Researcher: The target is a TIR domain-containing protein from Rotaria, possibly just one domain of it: MLQQQQQKHVMLSYEWQVQKLVLSIYDYLVEKQVPVWMDIKAGIPSDNLYEGIAEAVENSSCFVCFMTPDYQESDFCKQELQYAKQCNIPIIPLKLEENWSPTSWLGNEL

The starting minibinder is: QEEALLRLILRIMSDWYYKAREQGDEYEVKVAKEILKVIIFIPKLYYGDDFEDILEELEELLEEMEEEEQ

In silico complex, binder last:
Amino acid sequence: MLQQQQQKHVMLSYEWQVQKLVLSIYDYLVEKQVPVWMDIKAGIPSDNLYEGIAEAVENSSCFVCFMTPDYQESDFCKQELQYAKQCNIPIIPLKLEENWSPTSWLGNEL
Amino acid sequence: QEEALLRLILRIMSDWYYKAREQGDEYEVKVAKEILKVIIFIPKLYYGDDFEDILEELEELLEEMEEEEQ
């Protein structure tokens, strides 16, 4: 089976604190020819940001969230994850802090 | 806490892989395999050996994915 029109991507959802790690993962996935979406690579105009994010979520094979306390405090990340859950996209919760556990809205979404 | 999260990840990856395999969607199988490699790598960096049993289960799932492709 050839490349299909519906090549969904892996969406990487993160808070800027861990962007360096997320970029390393992005580069790995690109090298393996896995379609991957990352907001700083998408080129979304600032006046169309929320539509661009919604489209990215809708076209995702999975949604990888890089969970930190800062991720939990981000309203932007919250909206992305909640929409991904609404779309029934597999959510991969990667915890990046050993002595912290998600609580509040983030703990409830998992 | 970390163990519960890793077991959730194992369930999610297993469900995703077997669904993709049942549907004959080899593209999704490839994507699931590459993501599992990332998932295994990250916990080893951040958790060390404390969760080696569950990480081994994730590695066993990866081995199954690789055998299916061959």

Modeller: Every outcome here is judged from the interface of a predicted structure, so structures and outcomes alike are computed rather than measured.

Researcher: Is E2N, in the binder's first helix, a help, a hindrance or neither?

Modeller: A predicted help, and it becomes the running best. A salt bridge to target K95 gives way to a hydrogen bond with the same lysine. Target E98 lies nearby, so shedding the negative charge may ease repulsion.

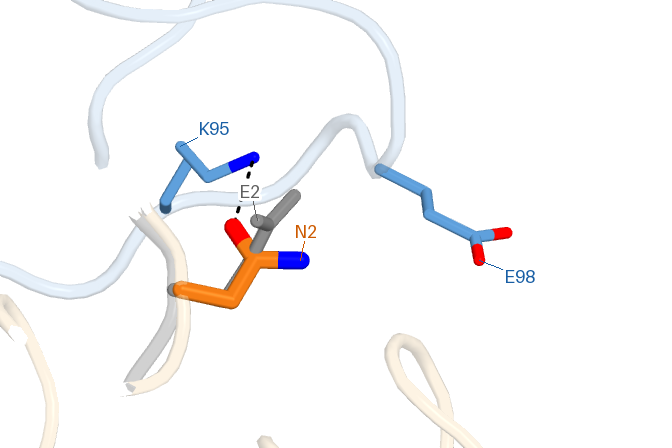
E2N near target K95 and E98, with the old side chain gray, the new one orange and target residues blue. In every panel, a dashed line is a polar contact in that particular model; the description keeps to bonds found in a majority of the models.

Researcher: How is binding affected by Q1K with W16Y?

Modeller: Very negatively, in the prediction, so both are dropped. Q1 grazed target S101, and W16, in the first helix, lay against target S61 and C62. The new design cannot be placed reliably, leaving no contacts to explain why.

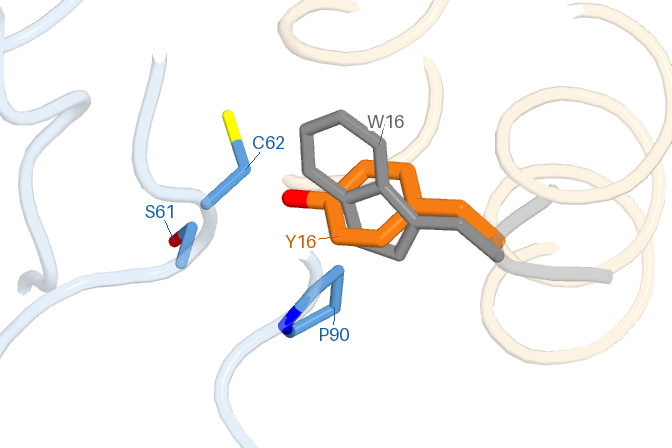
W16Y with target S61, C62 and P90.

Researcher: Do N2D, E28V and E34M make the binder stick better?

Modeller: No, predicted binding is far worse. N2 and the second helix's E28 and E34 had hydrogen-bonded to target K95, S61 and Y28, respectively. Valine and methionine side chains cannot do that, but the binder's placement is now too uncertain to assign blame.

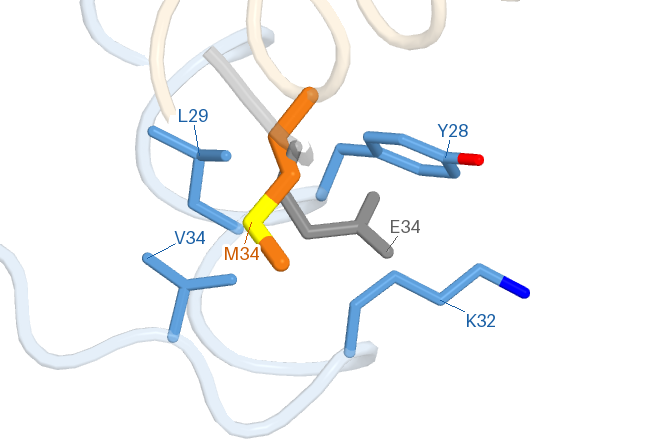
E34M with target Y28, L29, K32 and V34.

Researcher: What's your verdict on I9T, I35L, I39V and Y46V?

Modeller: A predicted help, and all are carried forward. T9 and V39 only skim the target strand around I92. L35 moves from target V10, L29 and C62 to V64. V46, late in the second helix, leaves target L21 and lines the L96–E98 loop, while N2 gains a hydrogen bond to target E98's backbone. Smaller side chains may let the helices settle differently, though no substitution is isolated.

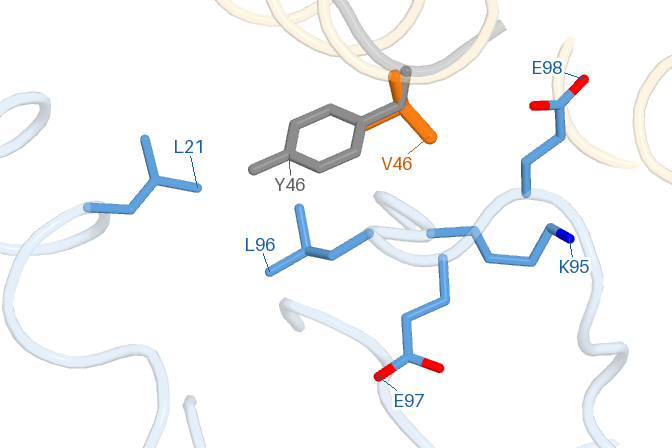
Y46V with target L21 and K95 through E98.

Researcher: What do L5Y, Y27S, K30L and Y47D do to binding?

Modeller: They weaken it, as modelled. Y5 trades target P93 for L110. The other positions let go altogether: 27 of target Q6 and P35, 30 of target K32's backbone, and 47 of target K95 and E98. Those losses plausibly add up.

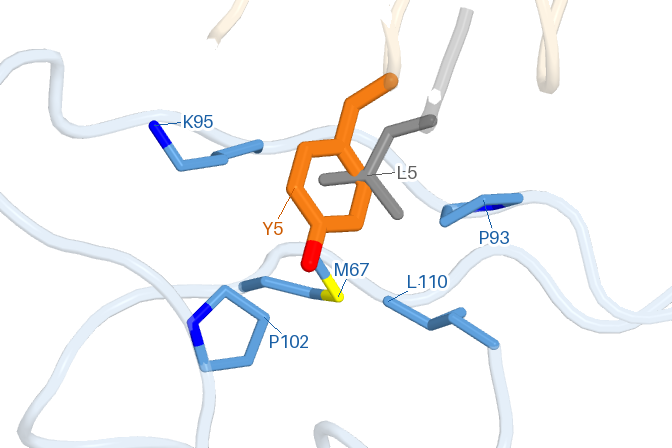
L5Y with target M67, P93, K95, P102 and L110.

Researcher: Does the binder hold better with I12R and W16L?

Modeller: Yes, predicted binding improves, making this the running best. Position 12 exchanges nonpolar contact with target I92 for a hydrogen bond to target I91's backbone. L16 leaves target S61 and nestles against C62, P90 and I92. T9 also bonds to target P93's backbone. The first helix seems to suit this strand by pairing polar groups with its backbone and leucine with its side chains.

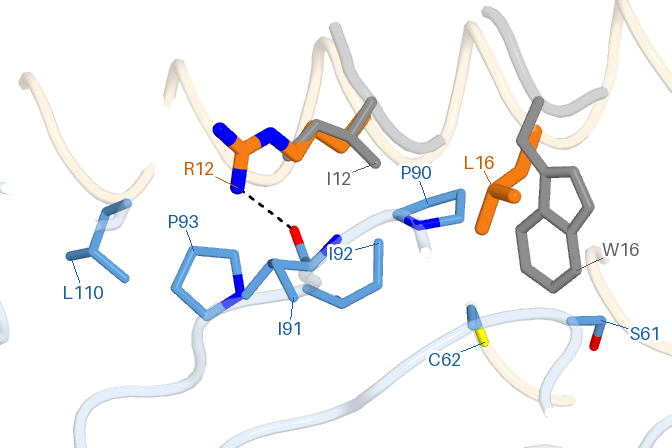
W16L and I12R with target S61, C62, P90 through P93 and L110.

Researcher: Are T9V, E28G and I42V a help or a hindrance?

Modeller: Neither, really, in the prediction, so the running best stands. V9 rests against target P93 without the hydrogen bond, G28 gives up faint contacts with target K8 and S61, and V42 keeps target L94 but loses L21 and I25. The contacts don't explain why this costs so little.

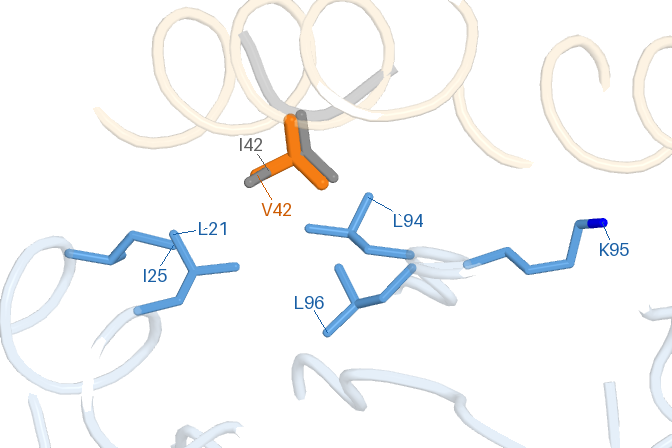
I42V with target L21, I25 and L94 through L96.

Researcher: How is binding affected by K30R and Y47M?

Modeller: Negatively, as computed. R30 keeps the hydrogen bond to target K32's backbone and adds one to Q33's. M47 still touches target K95 and E98 but lacks the tyrosine's bond to K95, and binder I42 and V46 lose contacts too. That end of the helix may be loosening.

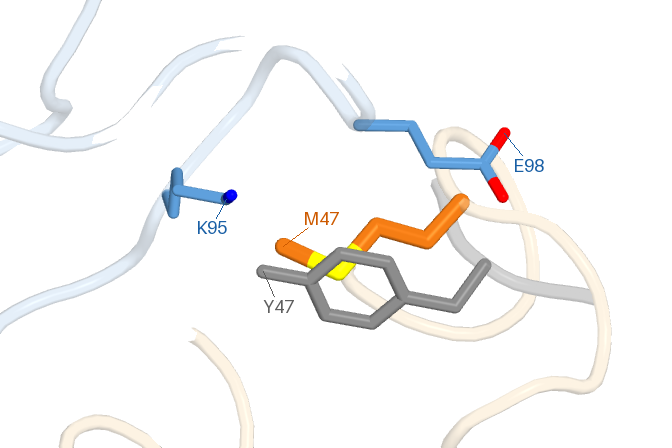
Y47M with target K95 and E98.

Researcher: Do N2S, L8H and K30E improve binding?

Modeller: No, they are predicted to worsen it. The shorter S2 bonds to target K95 but misses E98's backbone. H8 keeps target P93 but loses L110. E30 has no donor to replace lysine's bond to target K32's backbone. Any of these could matter.

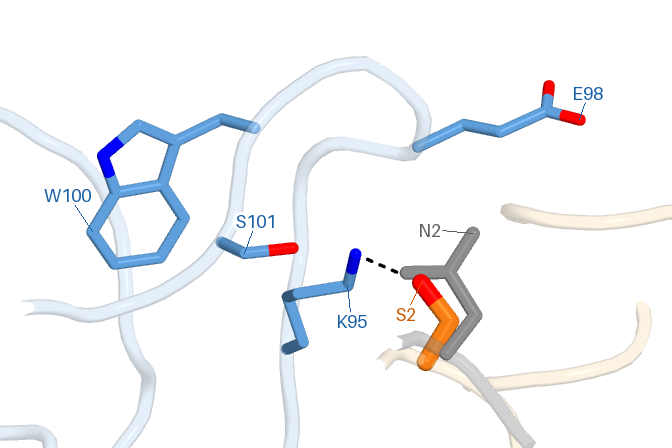
N2S with target K95, E98, W100 and S101.

Researcher: Your verdict on L8V, R12M, Y47I and D50E?

Modeller: A large predicted hindrance. V8 falls short of target L110, M12 swaps the bond to target I91's backbone for contact with P90 and I92, and I47 loses target K95. E50, in a binder loop, escapes the like charge of target E98, but that apparently cannot offset the losses.

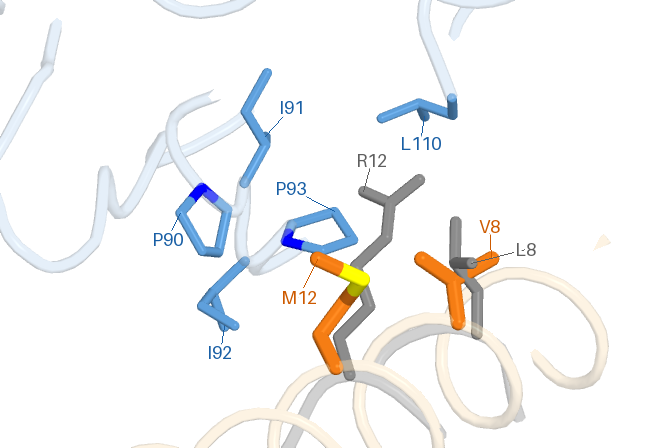
R12M and L8V with target P90 through P93 and L110.

Researcher: What happens to binding with N2Q, L5F and E34K?

Modeller: It falls sharply in the prediction. Q2 keeps the bond to target E98's backbone but not to K95. F5 shifts from target P93 to L110. K34 loses both the hydrogen bond to target Y28 and contact with target K32, whose positive charge may repel it.

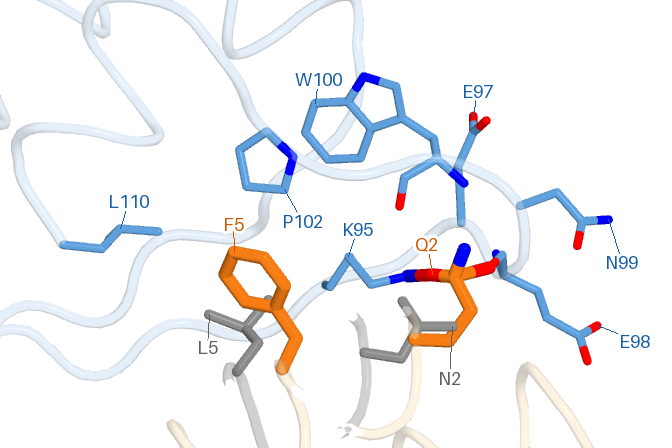
L5F and N2Q with target K95, E97 through W100, P102 and L110.

Researcher: Does L16Q alone make the binder stick better?

Modeller: No, predicted binding is worse. Glutamine retains target C62 but loses P90 and I92. A polar amide probably covers this nonpolar patch less well than leucine does.

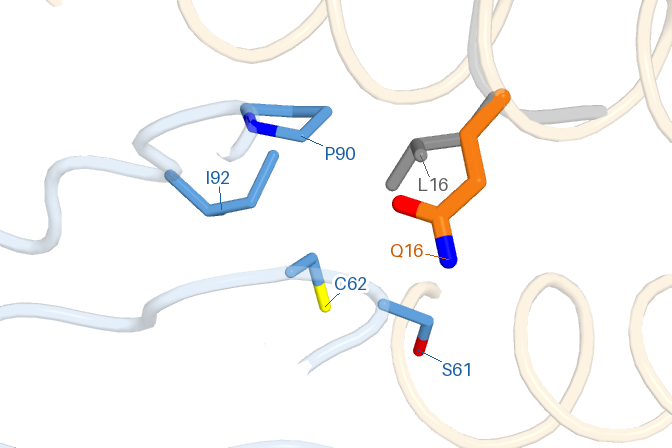
L16Q with target S61, C62, P90 and I92.

Researcher: Is T9V by itself a help or a hindrance?

Modeller: Neither, as modelled, and T9 stays. Valine has threonine's shape without the hydroxyl, so the bond to target P93's backbone becomes simple contact. That hydrogen bond appears dispensable.

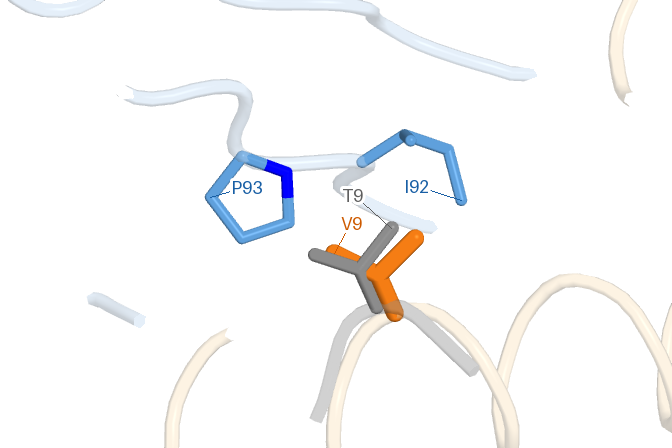
T9V with target I92 and P93.

Researcher: How is binding affected by L5H, E28Q and V46A?

Modeller: Negatively, by prediction. H5 loses target M67 and P93, Q28 stays marginal beside target S61, and A46 hardly reaches the target loop that valine lined. Reduced nonpolar coverage is a likely cause.

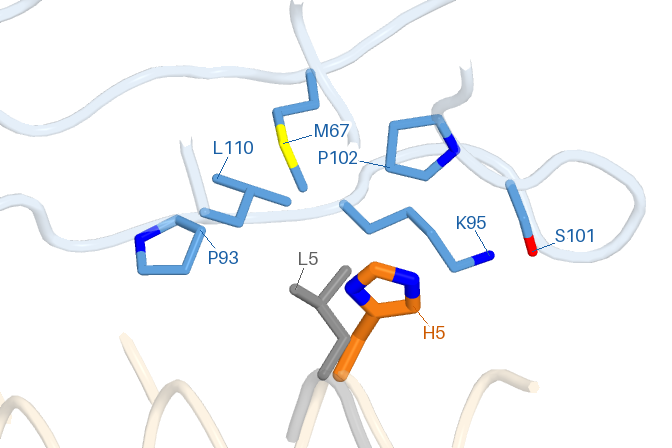
L5H with target M67, P93, K95, S101, P102 and L110.

Researcher: Do Q1N, Y17W and Y27M strengthen binding?

Modeller: Yes, in the prediction, and this becomes the running best. Position 1 still just brushes target S101, and 17 has no lasting target contact before or after. M27 keeps target P35 but loses tyrosine's hydrogen bonds to target Q7 and Q33. These contacts don't account for the gain.

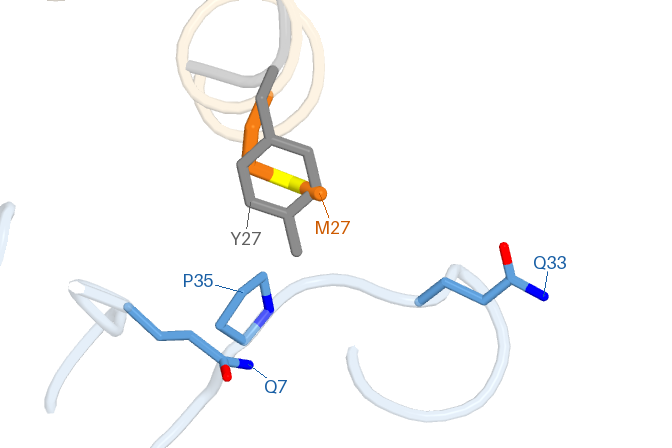
Y27M with target Q7, Q33 and P35.

Researcher: What's the verdict on E28S, E34D and I42L?

Modeller: A predicted hindrance. S28 drops already faint contacts, and L42 trades target L94 for F66. D34 keeps its charge and still meets target K32 and V34, but no longer bonds to target Y28, suggesting that glutamate's length matters.

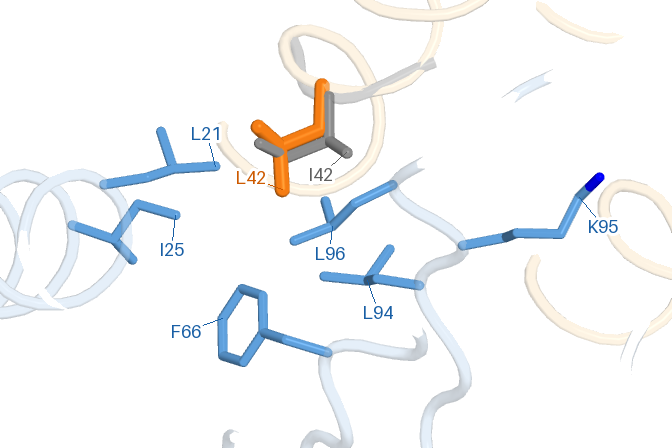
I42L with target L21, I25, F66 and L94 through L96.

Researcher: How does binding respond to K30R with K37T?

Modeller: It hardly changes in the prediction, so neither is kept. R30 again adds target Q33, and T37 sits more firmly against target Y28 than lysine did. Since K30R is tolerated here, Y47M looks the likelier cause of the earlier decline.

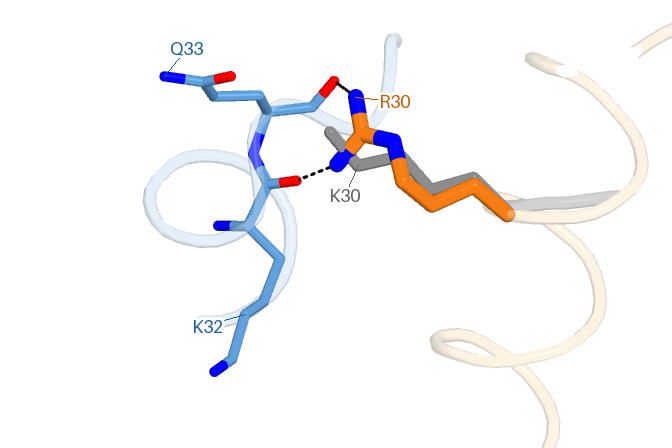
K30R with target K32 and Q33.

Researcher: Does V46K make the binder stick better?

Modeller: No, it worsens predicted binding. Lysine might seem suited to target E97 and E98, yet it loses both and keeps only L96. A compact side chain seems to fit this loop better than a long, charged one.

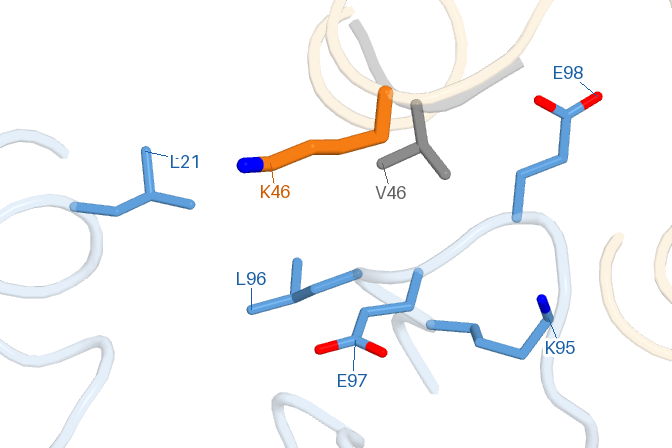
V46K with target L21 and K95 through E98.

Researcher: Are N1Q, L8P and K37F a help, a hindrance or neither?

Modeller: A large predicted hindrance. Q1 and F37 remain marginal beside target S101 and Y28. P8 loses leucine's contacts with target P93 and L110, and N2 loses its bond to target E98's backbone. Proline may distort the first helix, though it is not tested alone.

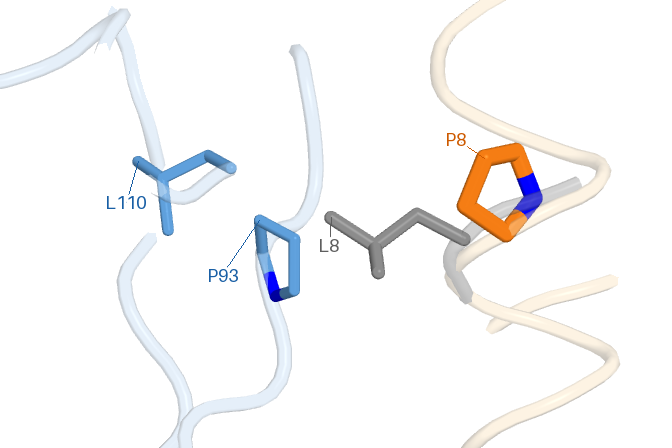
L8P with target P93 and L110.

Researcher: Which design is best overall?

Modeller: The one that added Q1N, Y17W and Y27M, while retaining E2N, I9T, I12R, W16L, I35L, I39V and Y46V. Its interface is confidently modelled, and it is predicted to bind far better than the start: NNEALLRLTLRRMSDLWYKAREQGDEMEVKVAKELLKVVIFIPKLVYGDDFEDILEELEELLEEMEEEEQ

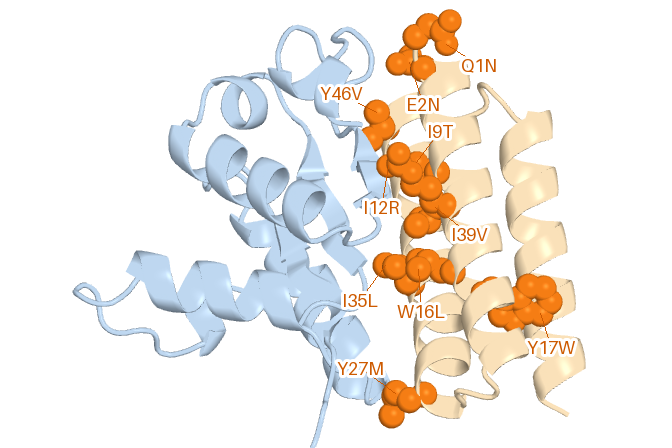
The final complex, with the target pale blue, the binder pale orange and side chains that differ from the start as orange spheres.

Researcher: What does this target want from a binder?

Modeller: On the first helix, the predictions favor nonpolar side chains along the target's P90–K95 stretch and its neighbors: L5, L8, M13 and L16. Among these sit hydrogen-bonding residues, N2 for target K95 and E98, and R12 for target I91's backbone. Position 9 accepts threonine or valine.

On the second helix, they favor V31, L35, V38 and I42 over the nonpolar surface that includes target V34, V64, I25 and L21. They also favor lysine or arginine at 30 for target K32's backbone, glutamate at 34 for target Y28, compact valine at 46, and tyrosine at 47 beside target K95 and E98.

The clearest things to avoid are glutamine at 16 and lysine at 46, each predicted to weaken binding alone. Rings at 5, proline at 8, and replacing N2, R12, E34 or Y47 also look unfavorable, though that evidence comes from combined substitutions.